The target is a PAS domain-containing protein from Rhodospirillales, possibly represented here by a single domain.

Target sequence: MIGEQPKGGIYNIDGDHPCEREHLLIDLAYDSSRFKDILSLWTSLRTENALPTKSDFSPHAFNRSALPYLILIDVEHDPLRFRYRLTGTMAESIQNANLTGHYVDDQEPIKLRDLLQTDLEELVRSKTPQHVRLTFTNIAGYPRRLQILRLPLSKNDQESPGEVDHILVVVQFESGE

Starting minibinder, the first parent: MSSFSEEDYEEFEEELENDGADELLLQYVRIVFQWFKDDGNDEEMEEYIEEFREEARRLRKKQ

Predicted starting complex, target first:
């Protein structure tokens, strides 16, 4: 038993139904206390045109209550691939699986995989935060929505923003409907 | 100062469970371990290890 837990798989995505992704304005992330805190921290850690690094985001910088909702992604280049470095327990509930060590381009369901891969590639290219809503059907047949904040992190390069090598992801579950 | 290996993590997790760590602490330990895995941040990881031991001891006193 941990703090906020999903209700018996209520978020467990059903790959047989479509999932939809909506882009949200980044400013709307400030309406969530969890997103606001992390986005404010990310913003404060930037210098000029440099992105924060992974080491700028030590685990102590987060409220412990946010940790179950975190995902950290390793970004590999040439070819561009995304590997889950860690997934918080609440984030794992979306697919009822520990995805640590696995690649986004190999995950199921295919419809979710394709949406995620597309957005992550755009994040790496743009080097800007993303705020999205994902609408899906859980395995019990209920519609569910969650919001995702994605923040690019780079290698420590003080002369210019470096190549993105990690992506910090935060999830916020919405009430059912 | 050597890297924190997967074998070291397994032994440490068992140590903390025996010391009274609850599920929330073990989840925090897992997050921190995965955050630093293969990074060569031994000094920072050692600071976290001591923090985890202290918290497990505090949790035991509450039981």
């Amino acid at each position: 038993m941990i703090g906020e837990q999903p209700k018996g798989g209520i978020y467990n995505i059903d790959g047989d139904h479509p999932c939809e992704r909506e882009h949200l304005l980044i400013d709307l992330a400030y309406d969530s206390s969890r997103f606001k805190d992390i986005l404010s921290l990310w913003t404060s850690l930037r210098t000029e045109n440099a992105l924060p690094t992974k080491s700028d985001f030590s685990p102590h910088a987060f409220n412990r209550s946010a940790l179950p909702y975190l995902i950290l992604i390793d970004v590999e280049h040439d070819p561009l691939r995304f590997r889950y470095r860690l997934t918080g327990t609440m984030a794992e509930s979306i697919q009822n699986a520990n995805l640590t060590g696995h690649y986004v381009d190999d995950q199921e369901p295919i419809k979710l995989r394709d949406l995620l891969q597309t957005d992550l590639e755009e994040l790496v290219r743009s080097k800007t935060p993303q705020h999205v809503r994902l609408t899906f059907t859980n395995i019990a047949g209920y519609p569910r929505r969650l919001q995702i904040l994605r923040l690019p992190l780079s290698k420590n390069d003080q002369e210019s923003p470096g190549e993105v090598d990690h992506i910090l992801v935060v999830v916020q579950f919405e009430s059912g409907e | 100062m050597s890297s924190f290996s997967e074998e070291d993590y397994e032994e440490f997790e068992e140590e903390l469970e025996n010391d009274g760590a609850d599920e929330l602490l073990l989840q925090y330990v897992r997050i921190v371990f995965q955050w630093f895995k293969d990074d060569g941040n031994d000094e920072e990881m050692e600071e976290y290890i001591e923090e985890f031991r202290e918290e497990a001891r505090r949790l035991r006193k509450k039981q």

All structures and binding outcomes described here were computed from modeled complexes of target and binder; none was measured.

The first candidate carried two substitutions, Glu23Gln in helix 2 and Asp39Asn in the loop after it. In the parent, Glu23 had no lasting contact with the target, while Asp39 formed salt bridges with target Lys54 and Arg85. The candidate scored far below the parent, which was retained. Asn39 kept only a slight contact with Lys54, and the backbone hydrogen bond from binder Trp35 to Arg85 disappeared. Loss of the negative charge at position 39 probably contributed, although the pair was not separated.

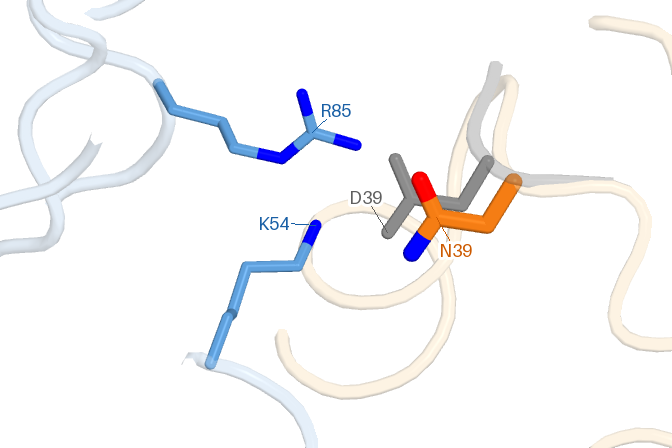
Close-up of Asp39Asn, with the old side chain in gray, the new one in orange and target residues Lys54 and Arg85 in blue. These views use one predicted model apiece and draw its polar contacts as dashes; the discussion ignores those that don't recur across predictions.

The next candidate tested Arg30Met in helix 2. The Arg30 side chain hydrogen-bonded to the backbone of target Thr87 and formed a salt bridge with target Glu92. By the score, the candidate was level with the parent, and the substitution was not kept. Met30 only grazed Thr87, and Trp35 lost its contact with Leu86. The contacts do not explain why these losses carried no predicted penalty.

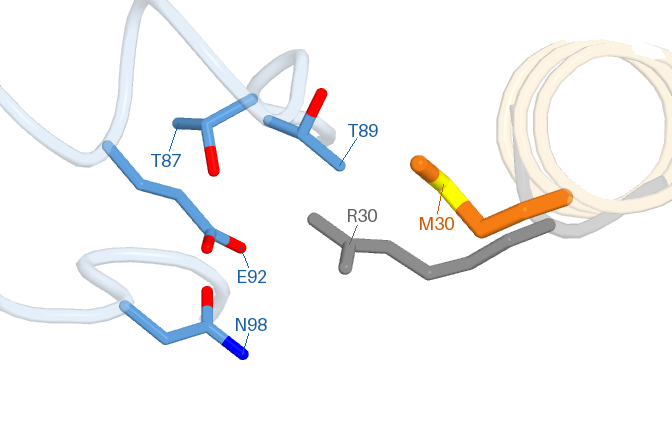
Close-up of Arg30Met with target residues Thr87, Thr89, Glu92 and Asn98.

Gln27Asp and Phe36Ile, both in helix 2, were combined next. Gln27 lay against target Thr89, and Phe36 against target Pro59. The candidate was inferior by the score, leaving the parent in place. Asp27 hydrogen-bonded to Thr89 and Ile36 still met Pro59; binder Leu24 also reached Pro68, and Asp38 formed a salt bridge with Arg85. Trp35 gained a side-chain hydrogen bond to the backbone of Lys54 but lost its contact with Leu86, and the backbone hydrogen bonds from Trp35 and Lys37 to Arg85 were lost. Those losses may have outweighed the gains, but neither substitution can be singled out.

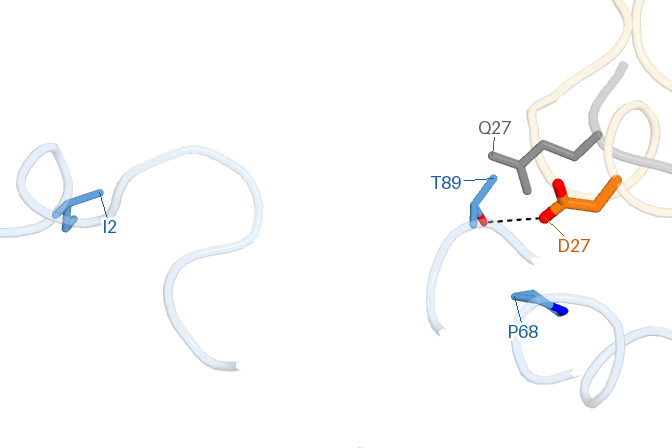
Close-up of Gln27Asp with target residues Ile2, Pro68 and Thr89.

Another candidate joined Tyr28Arg in helix 2 to Glu51Asp in helix 3. Tyr28 rested on target Arg64 and Leu67. Glu51 contacted and hydrogen-bonded to target His60 and formed a salt bridge with Arg64. The candidate was much less likely to bind, by the model, and the parent stood. Neither new side chain was placed with confidence, so no contacts can be assigned to them. An arginine facing Arg64 would be expected to meet like charge, a plausible contribution that this pairing cannot isolate.

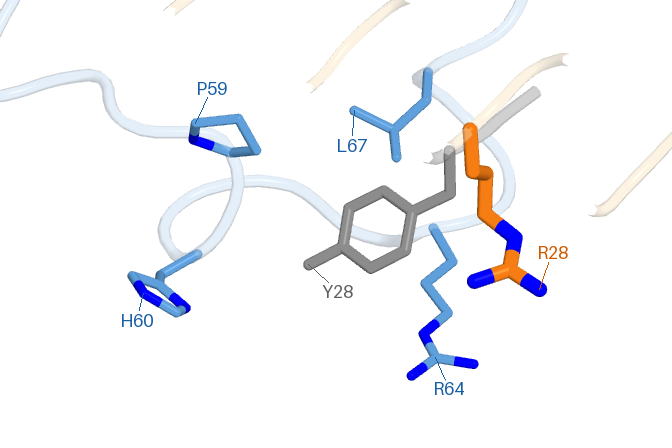
Close-up of Tyr28Arg with target residues Pro59, His60, Arg64 and Leu67.

Gln27Arg was then paired with Glu44Leu in helix 3. Gln27 contacted Thr89, whereas Glu44 made slight contact with target Ser58. Together the substitutions were predicted to destabilize the complex strongly, and neither was carried forward. Arg27 had no lasting contact, Leu44 touched Ser58 as lightly as Glu44 had, and Arg30 lost its hydrogen bond to the Thr87 backbone. Trp35 gained a side-chain hydrogen bond to the Lys54 backbone and a contact with Ser58. The weakened contacts at Thr87 and Thr89 may account for part of the result.

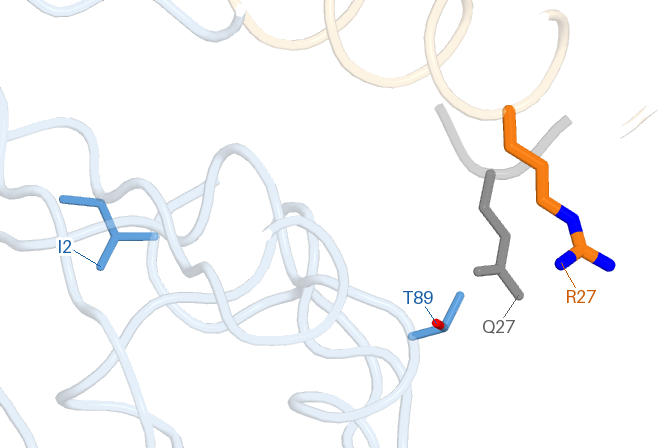
Close-up of Gln27Arg with target residues Ile2 and Thr89.

Gln27Asn was next combined with Tyr48Thr in helix 3. Gln27 again started from its contact with Thr89. Tyr48 lay against Pro59 and His60, and its side chain hydrogen-bonded to both the backbone and the side chain of His60. The score fell far below that of the parent, which remained unchanged. Neither replacement had a confidently modeled position. Threonine is smaller than tyrosine and has no aromatic ring, which may have mattered at position 48, but the effects of the two substitutions remain entangled.

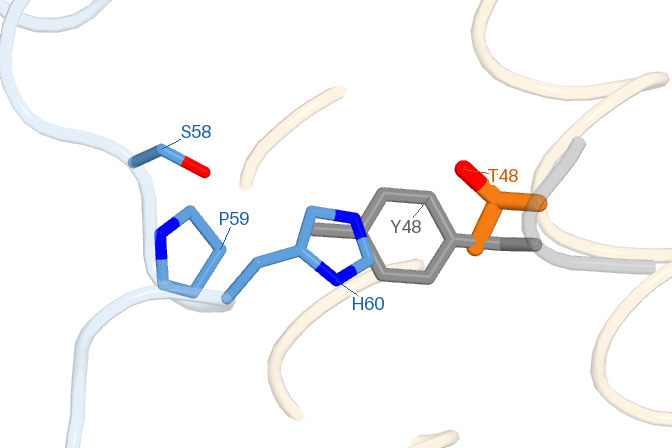
Close-up of Tyr48Thr with target residues Ser58, Pro59 and His60.

Tyr28Glu was examined alone, replacing the aromatic residue that covered Arg64 and Leu67. It was expected to reduce affinity and was not adopted. Glu28 still contacted both residues and added a salt bridge with Arg64. The new charge pairing apparently did not compensate for the loss of the aromatic ring.

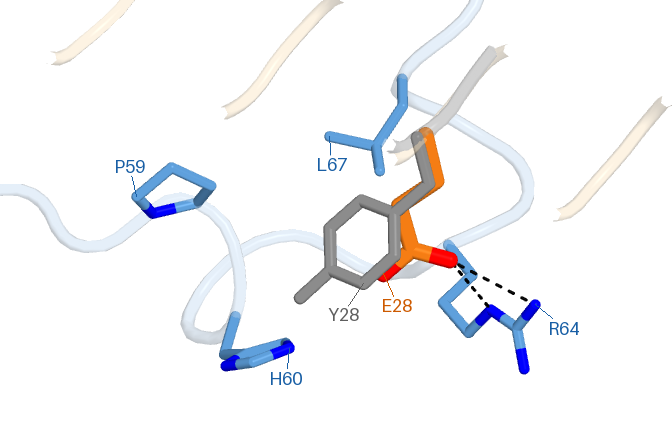
Close-up of Tyr28Glu with target residues Pro59, His60, Arg64 and Leu67.

Phe36Val was also tested alone. In the parent, Phe36 sat against Pro59 near the end of helix 2. The candidate was far inferior by the score, so phenylalanine was retained. Val36 could not be placed confidently. Its smaller, non-aromatic side chain probably offered Pro59 less surface.

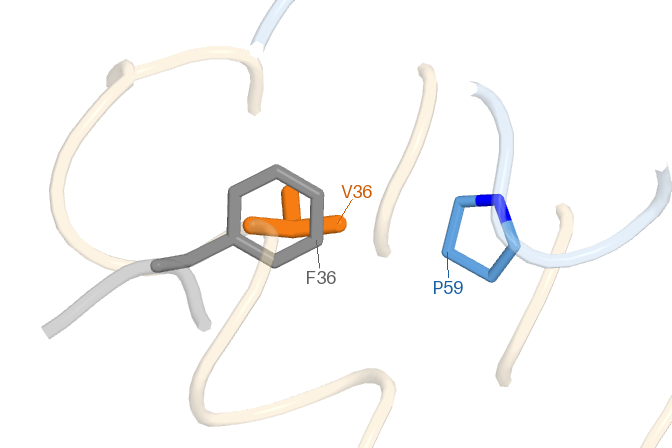
Close-up of Phe36Val with target residue Pro59.

Two acidic residues were shortened together in Glu23Asp and Glu55Asp. Glu23 had no lasting target contact; Glu55, in helix 3, formed a salt bridge with Arg64. The model gave essentially the same prediction as for the parent, which was kept. Asp55 preserved the salt bridge and Asp23 remained without a steady partner. Conservation of negative charge at position 55 likely explains the tolerance.

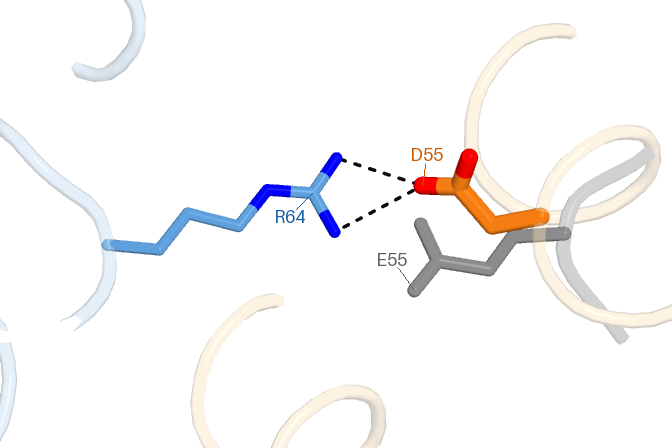
Close-up of Glu55Asp with target residue Arg64.

Glu23Ser and Leu24Ile followed as a pair in helix 2. Neither original side chain had a lasting target contact. No meaningful change in score resulted, and the parent was not replaced. Ser23 and Ile24 also lacked steady contacts. Nearby, Gln27 lost its contact with Thr89 and Arg30 its hydrogen bond to the Thr87 backbone; the contacts do not show why this had so little predicted effect.

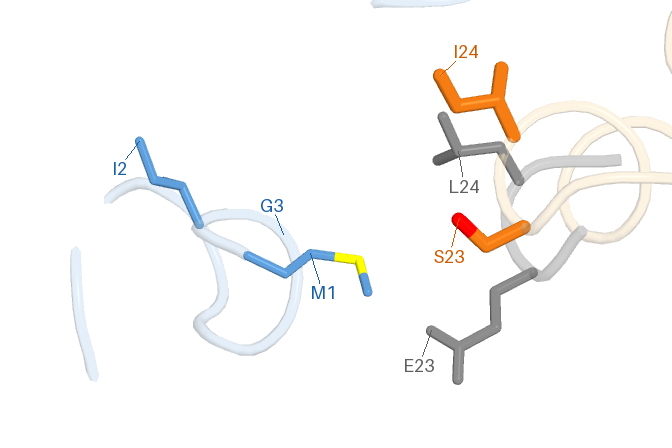
Close-up of Leu24Ile and Glu23Ser with target residues Met1, Ile2 and Gly3.

The following candidate contained Asp39Arg and Tyr48Ile. Asp39 formed salt bridges with Lys54 and Arg85, while Tyr48 contacted Pro59 and His60 and hydrogen-bonded to His60. A large predicted loss of stability followed, and both original residues were retained. Neither new side chain was confidently positioned. Arginine at position 39 would bring positive charge toward two basic target residues, and this may have contributed, though the separate effects are unknown.

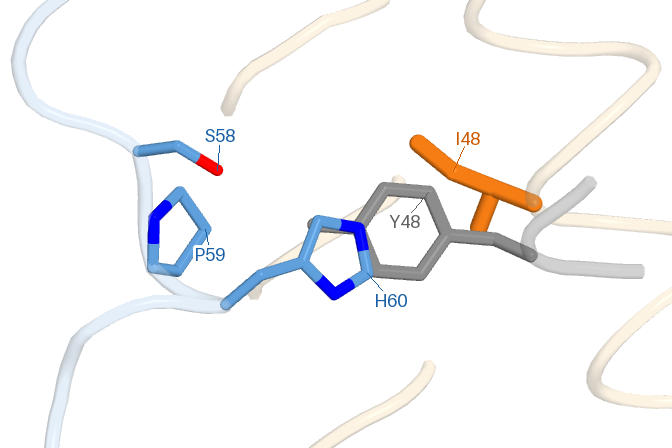
Close-up of Tyr48Ile with target residues Ser58, Pro59 and His60.

Glu44Ser and Glu51Tyr, both in helix 3, were then introduced together. Glu44 made slight contact with Ser58; Glu51 contacted and hydrogen-bonded to His60 and formed a salt bridge with Arg64. The candidate was less likely to bind, by the model, and the parent was kept. Ser44 had no steady contact. Tyr51 still lay against His60 and hydrogen-bonded to Arg64, but it could not replace the acidic charge, a possible reason for the decline.

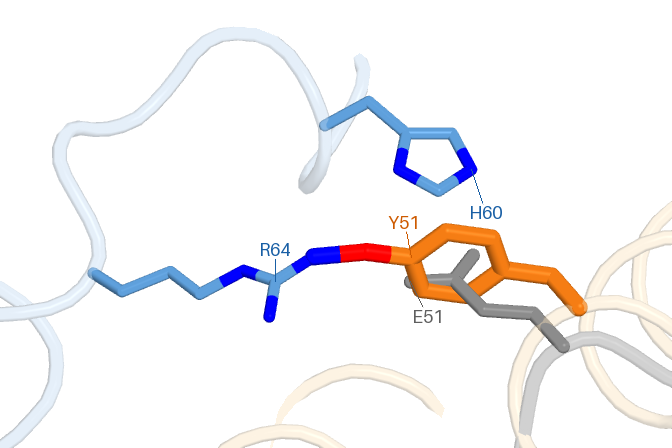
Close-up of Glu51Tyr with target residues His60 and Arg64.

Lys37Glu reversed a charge in the loop following helix 2. Lys37 met the target through a hydrogen bond from its backbone to Arg85. The candidate scored about level with the parent, and lysine was retained. Glu37 made the same backbone hydrogen bond, a contact that probably depends little on the side chain.

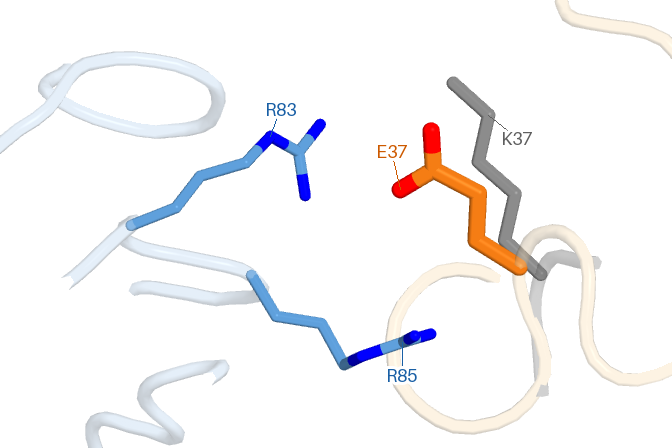
Close-up of Lys37Glu with target residues Arg83 and Arg85.

Gln27Glu returned to the position facing Thr89, this time as a single substitution. Gln27 contacted that residue without a recorded hydrogen bond. The candidate scored above the parent and became the new parent. The Glu27 side chain hydrogen-bonded to both the backbone and the side chain of Thr89 and also contacted Pro68. This fuller set of polar contacts is the likely reason for the gain.

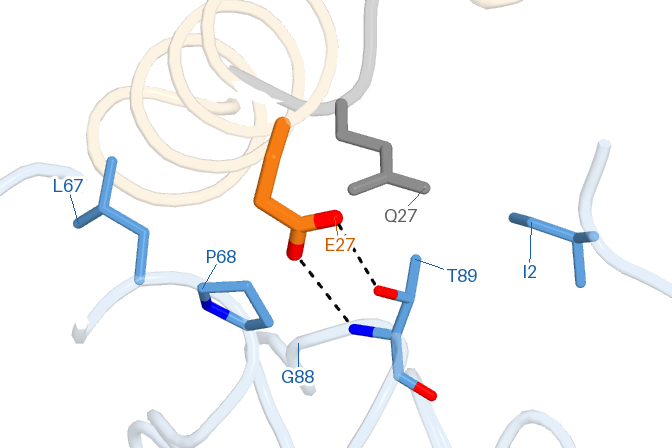
Close-up of Gln27Glu with target residues Ile2, Leu67, Pro68, Gly88 and Thr89.

On this Glu27 background, Tyr28Phe and Gln34Phe were combined. Tyr28 now contacted Pro59, Arg64 and Leu67 and hydrogen-bonded to His60. Gln34 lay against Leu86 while its backbone hydrogen-bonded to Arg85. The pair was predicted to stabilize the complex, and both substitutions entered the parent. Phe28 covered Pro59, His60, Arg64 and Leu67; Phe34 kept the earlier contacts and added Thr100. The salt bridge between Glu51 and Arg64 was lost. Greater hydrophobic contact may explain the improvement, but the two contributions were not separated.

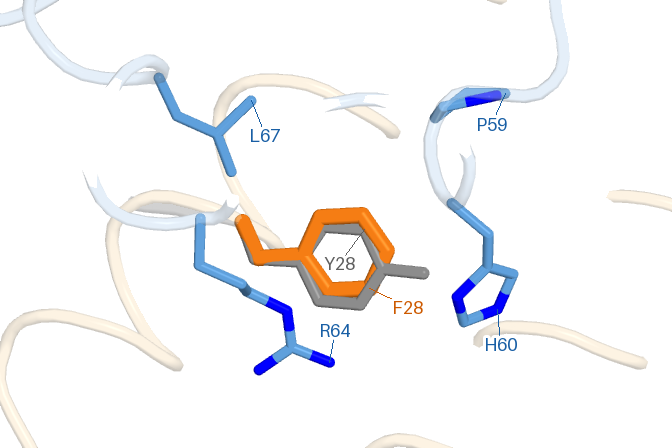
Close-up of Tyr28Phe with target residues Pro59, His60, Arg64 and Leu67.

Phe36Val was tested again on the updated parent, where Phe36 still contacted Pro59. The candidate was inferior by the score, and Phe36 remained. Val36 made only a glancing contact with Arg85, and Trp35 lost its contact with Leu86. As before, the smaller side chain probably left Pro59 less well covered.

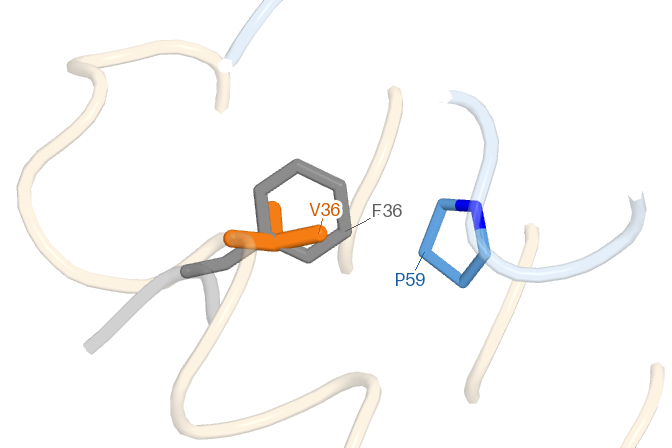
Close-up of Phe36Val in the updated parent with target residue Pro59.

Phe34Leu examined the newly acquired phenylalanine, which contacted Leu86 and Thr100 while its backbone hydrogen-bonded to Arg85. The predicted outcome was practically unchanged, and Phe34 was kept. Leu34 maintained all of these contacts. A sizeable hydrophobic side chain therefore appeared sufficient here, without a clear need for aromaticity.

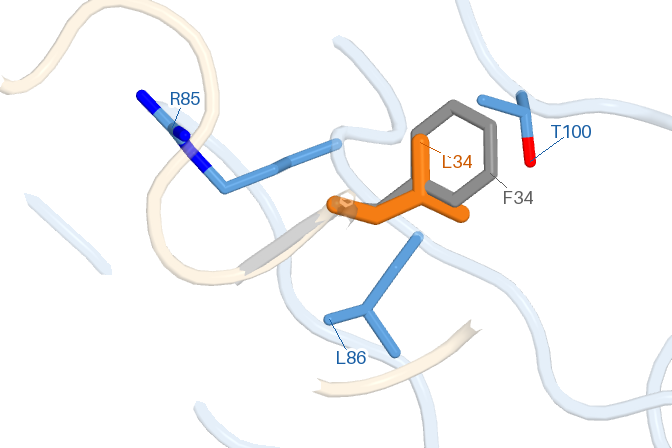
Close-up of Phe34Leu with target residues Arg85, Leu86 and Thr100.

Leu24Glu and Arg30Lys were next introduced together in helix 2. Leu24 made marginal contact with Arg64. Arg30 hydrogen-bonded to the Thr87 backbone and formed a salt bridge with Glu92. The candidate was expected to enhance affinity and replaced the parent, carrying both substitutions forward. Glu24 contacted Arg64 more fully, while Lys30 preserved both interactions of Arg30. Opposite charge near Arg64 may have helped, although the credit cannot be assigned to either substitution alone.

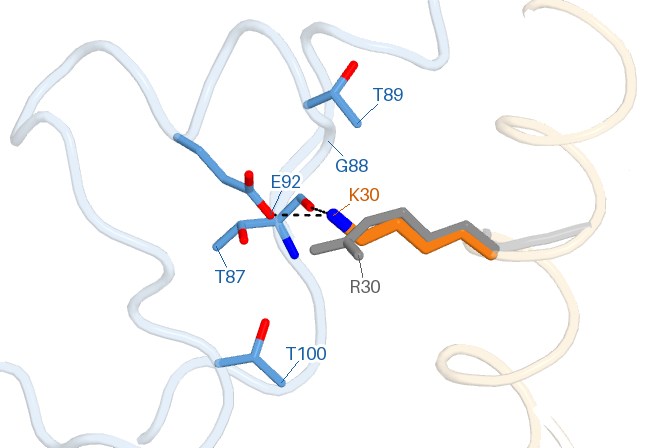
Close-up of Arg30Lys with target residues Thr87, Gly88, Thr89, Glu92 and Thr100.

The last candidate carried Glu6Lys in helix 1, where Glu6 had no lasting target contact. Its score was indistinguishable from that of the parent, and the substitution was not adopted. Lys6 also lacked a steady contact, consistent with a position away from the interface.

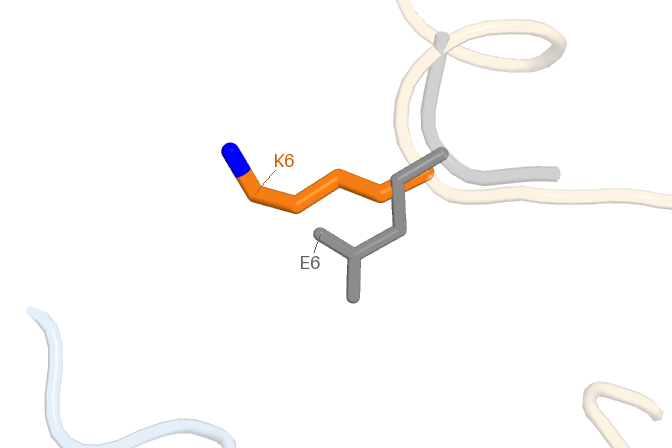
Close-up of Glu6Lys, with no target residue close enough to be drawn.

The best design overall was therefore the parent carrying Leu24Glu, Gln27Glu, Tyr28Phe, Arg30Lys and Gln34Phe. It scored far above the starting design, and its interface was modeled with confidence.

Final design: MSSFSEEDYEEFEEELENDGADEELLEFVKIVFFWFKDDGNDEEMEEYIEEFREEARRLRKKQ

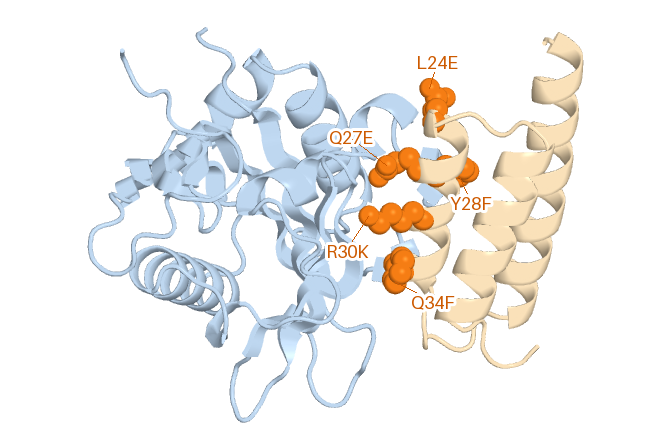
The whole final complex, with the target in pale blue, the binder in pale orange and the side chains that differ from the start as orange spheres.

For this target, the predictions favored a binder whose helix 2 supplied a largely hydrophobic face. Trp35 had the broadest contacts, reaching Lys54, Phe57, Pro59, Phe62, Leu72, Leu86 and Leu168, but it was never varied. Phe36 was best left aromatic: valine was inferior in both parents, and isoleucine appeared in an inferior pair. Position 28 favored an aromatic residue against Pro59, Arg64 and Leu67, and position 34 accepted phenylalanine or leucine.

Around this face, charge and polarity had to match the target. Glutamate at position 27 suited Thr89, whereas aspartate, asparagine and arginine occurred only in inferior pairs. An acidic residue at position 39 suited Lys54 and Arg85, and position 55 tolerated either acid opposite Arg64. Glu51 and Tyr48 also appeared worth keeping near His60, although their replacements were always tested in pairs. Glu24 and Lys30 were favored together; position 30 had tolerated methionine earlier, so its positive charge may not be essential.

The predictions advised against small side chains at position 36 and, less certainly, against positive charge at positions 28 and 39 or loss of the tyrosine at position 48. Positions 6, 23 and 37 appeared more permissive, with the caveat that position 23 was changed only alongside other residues.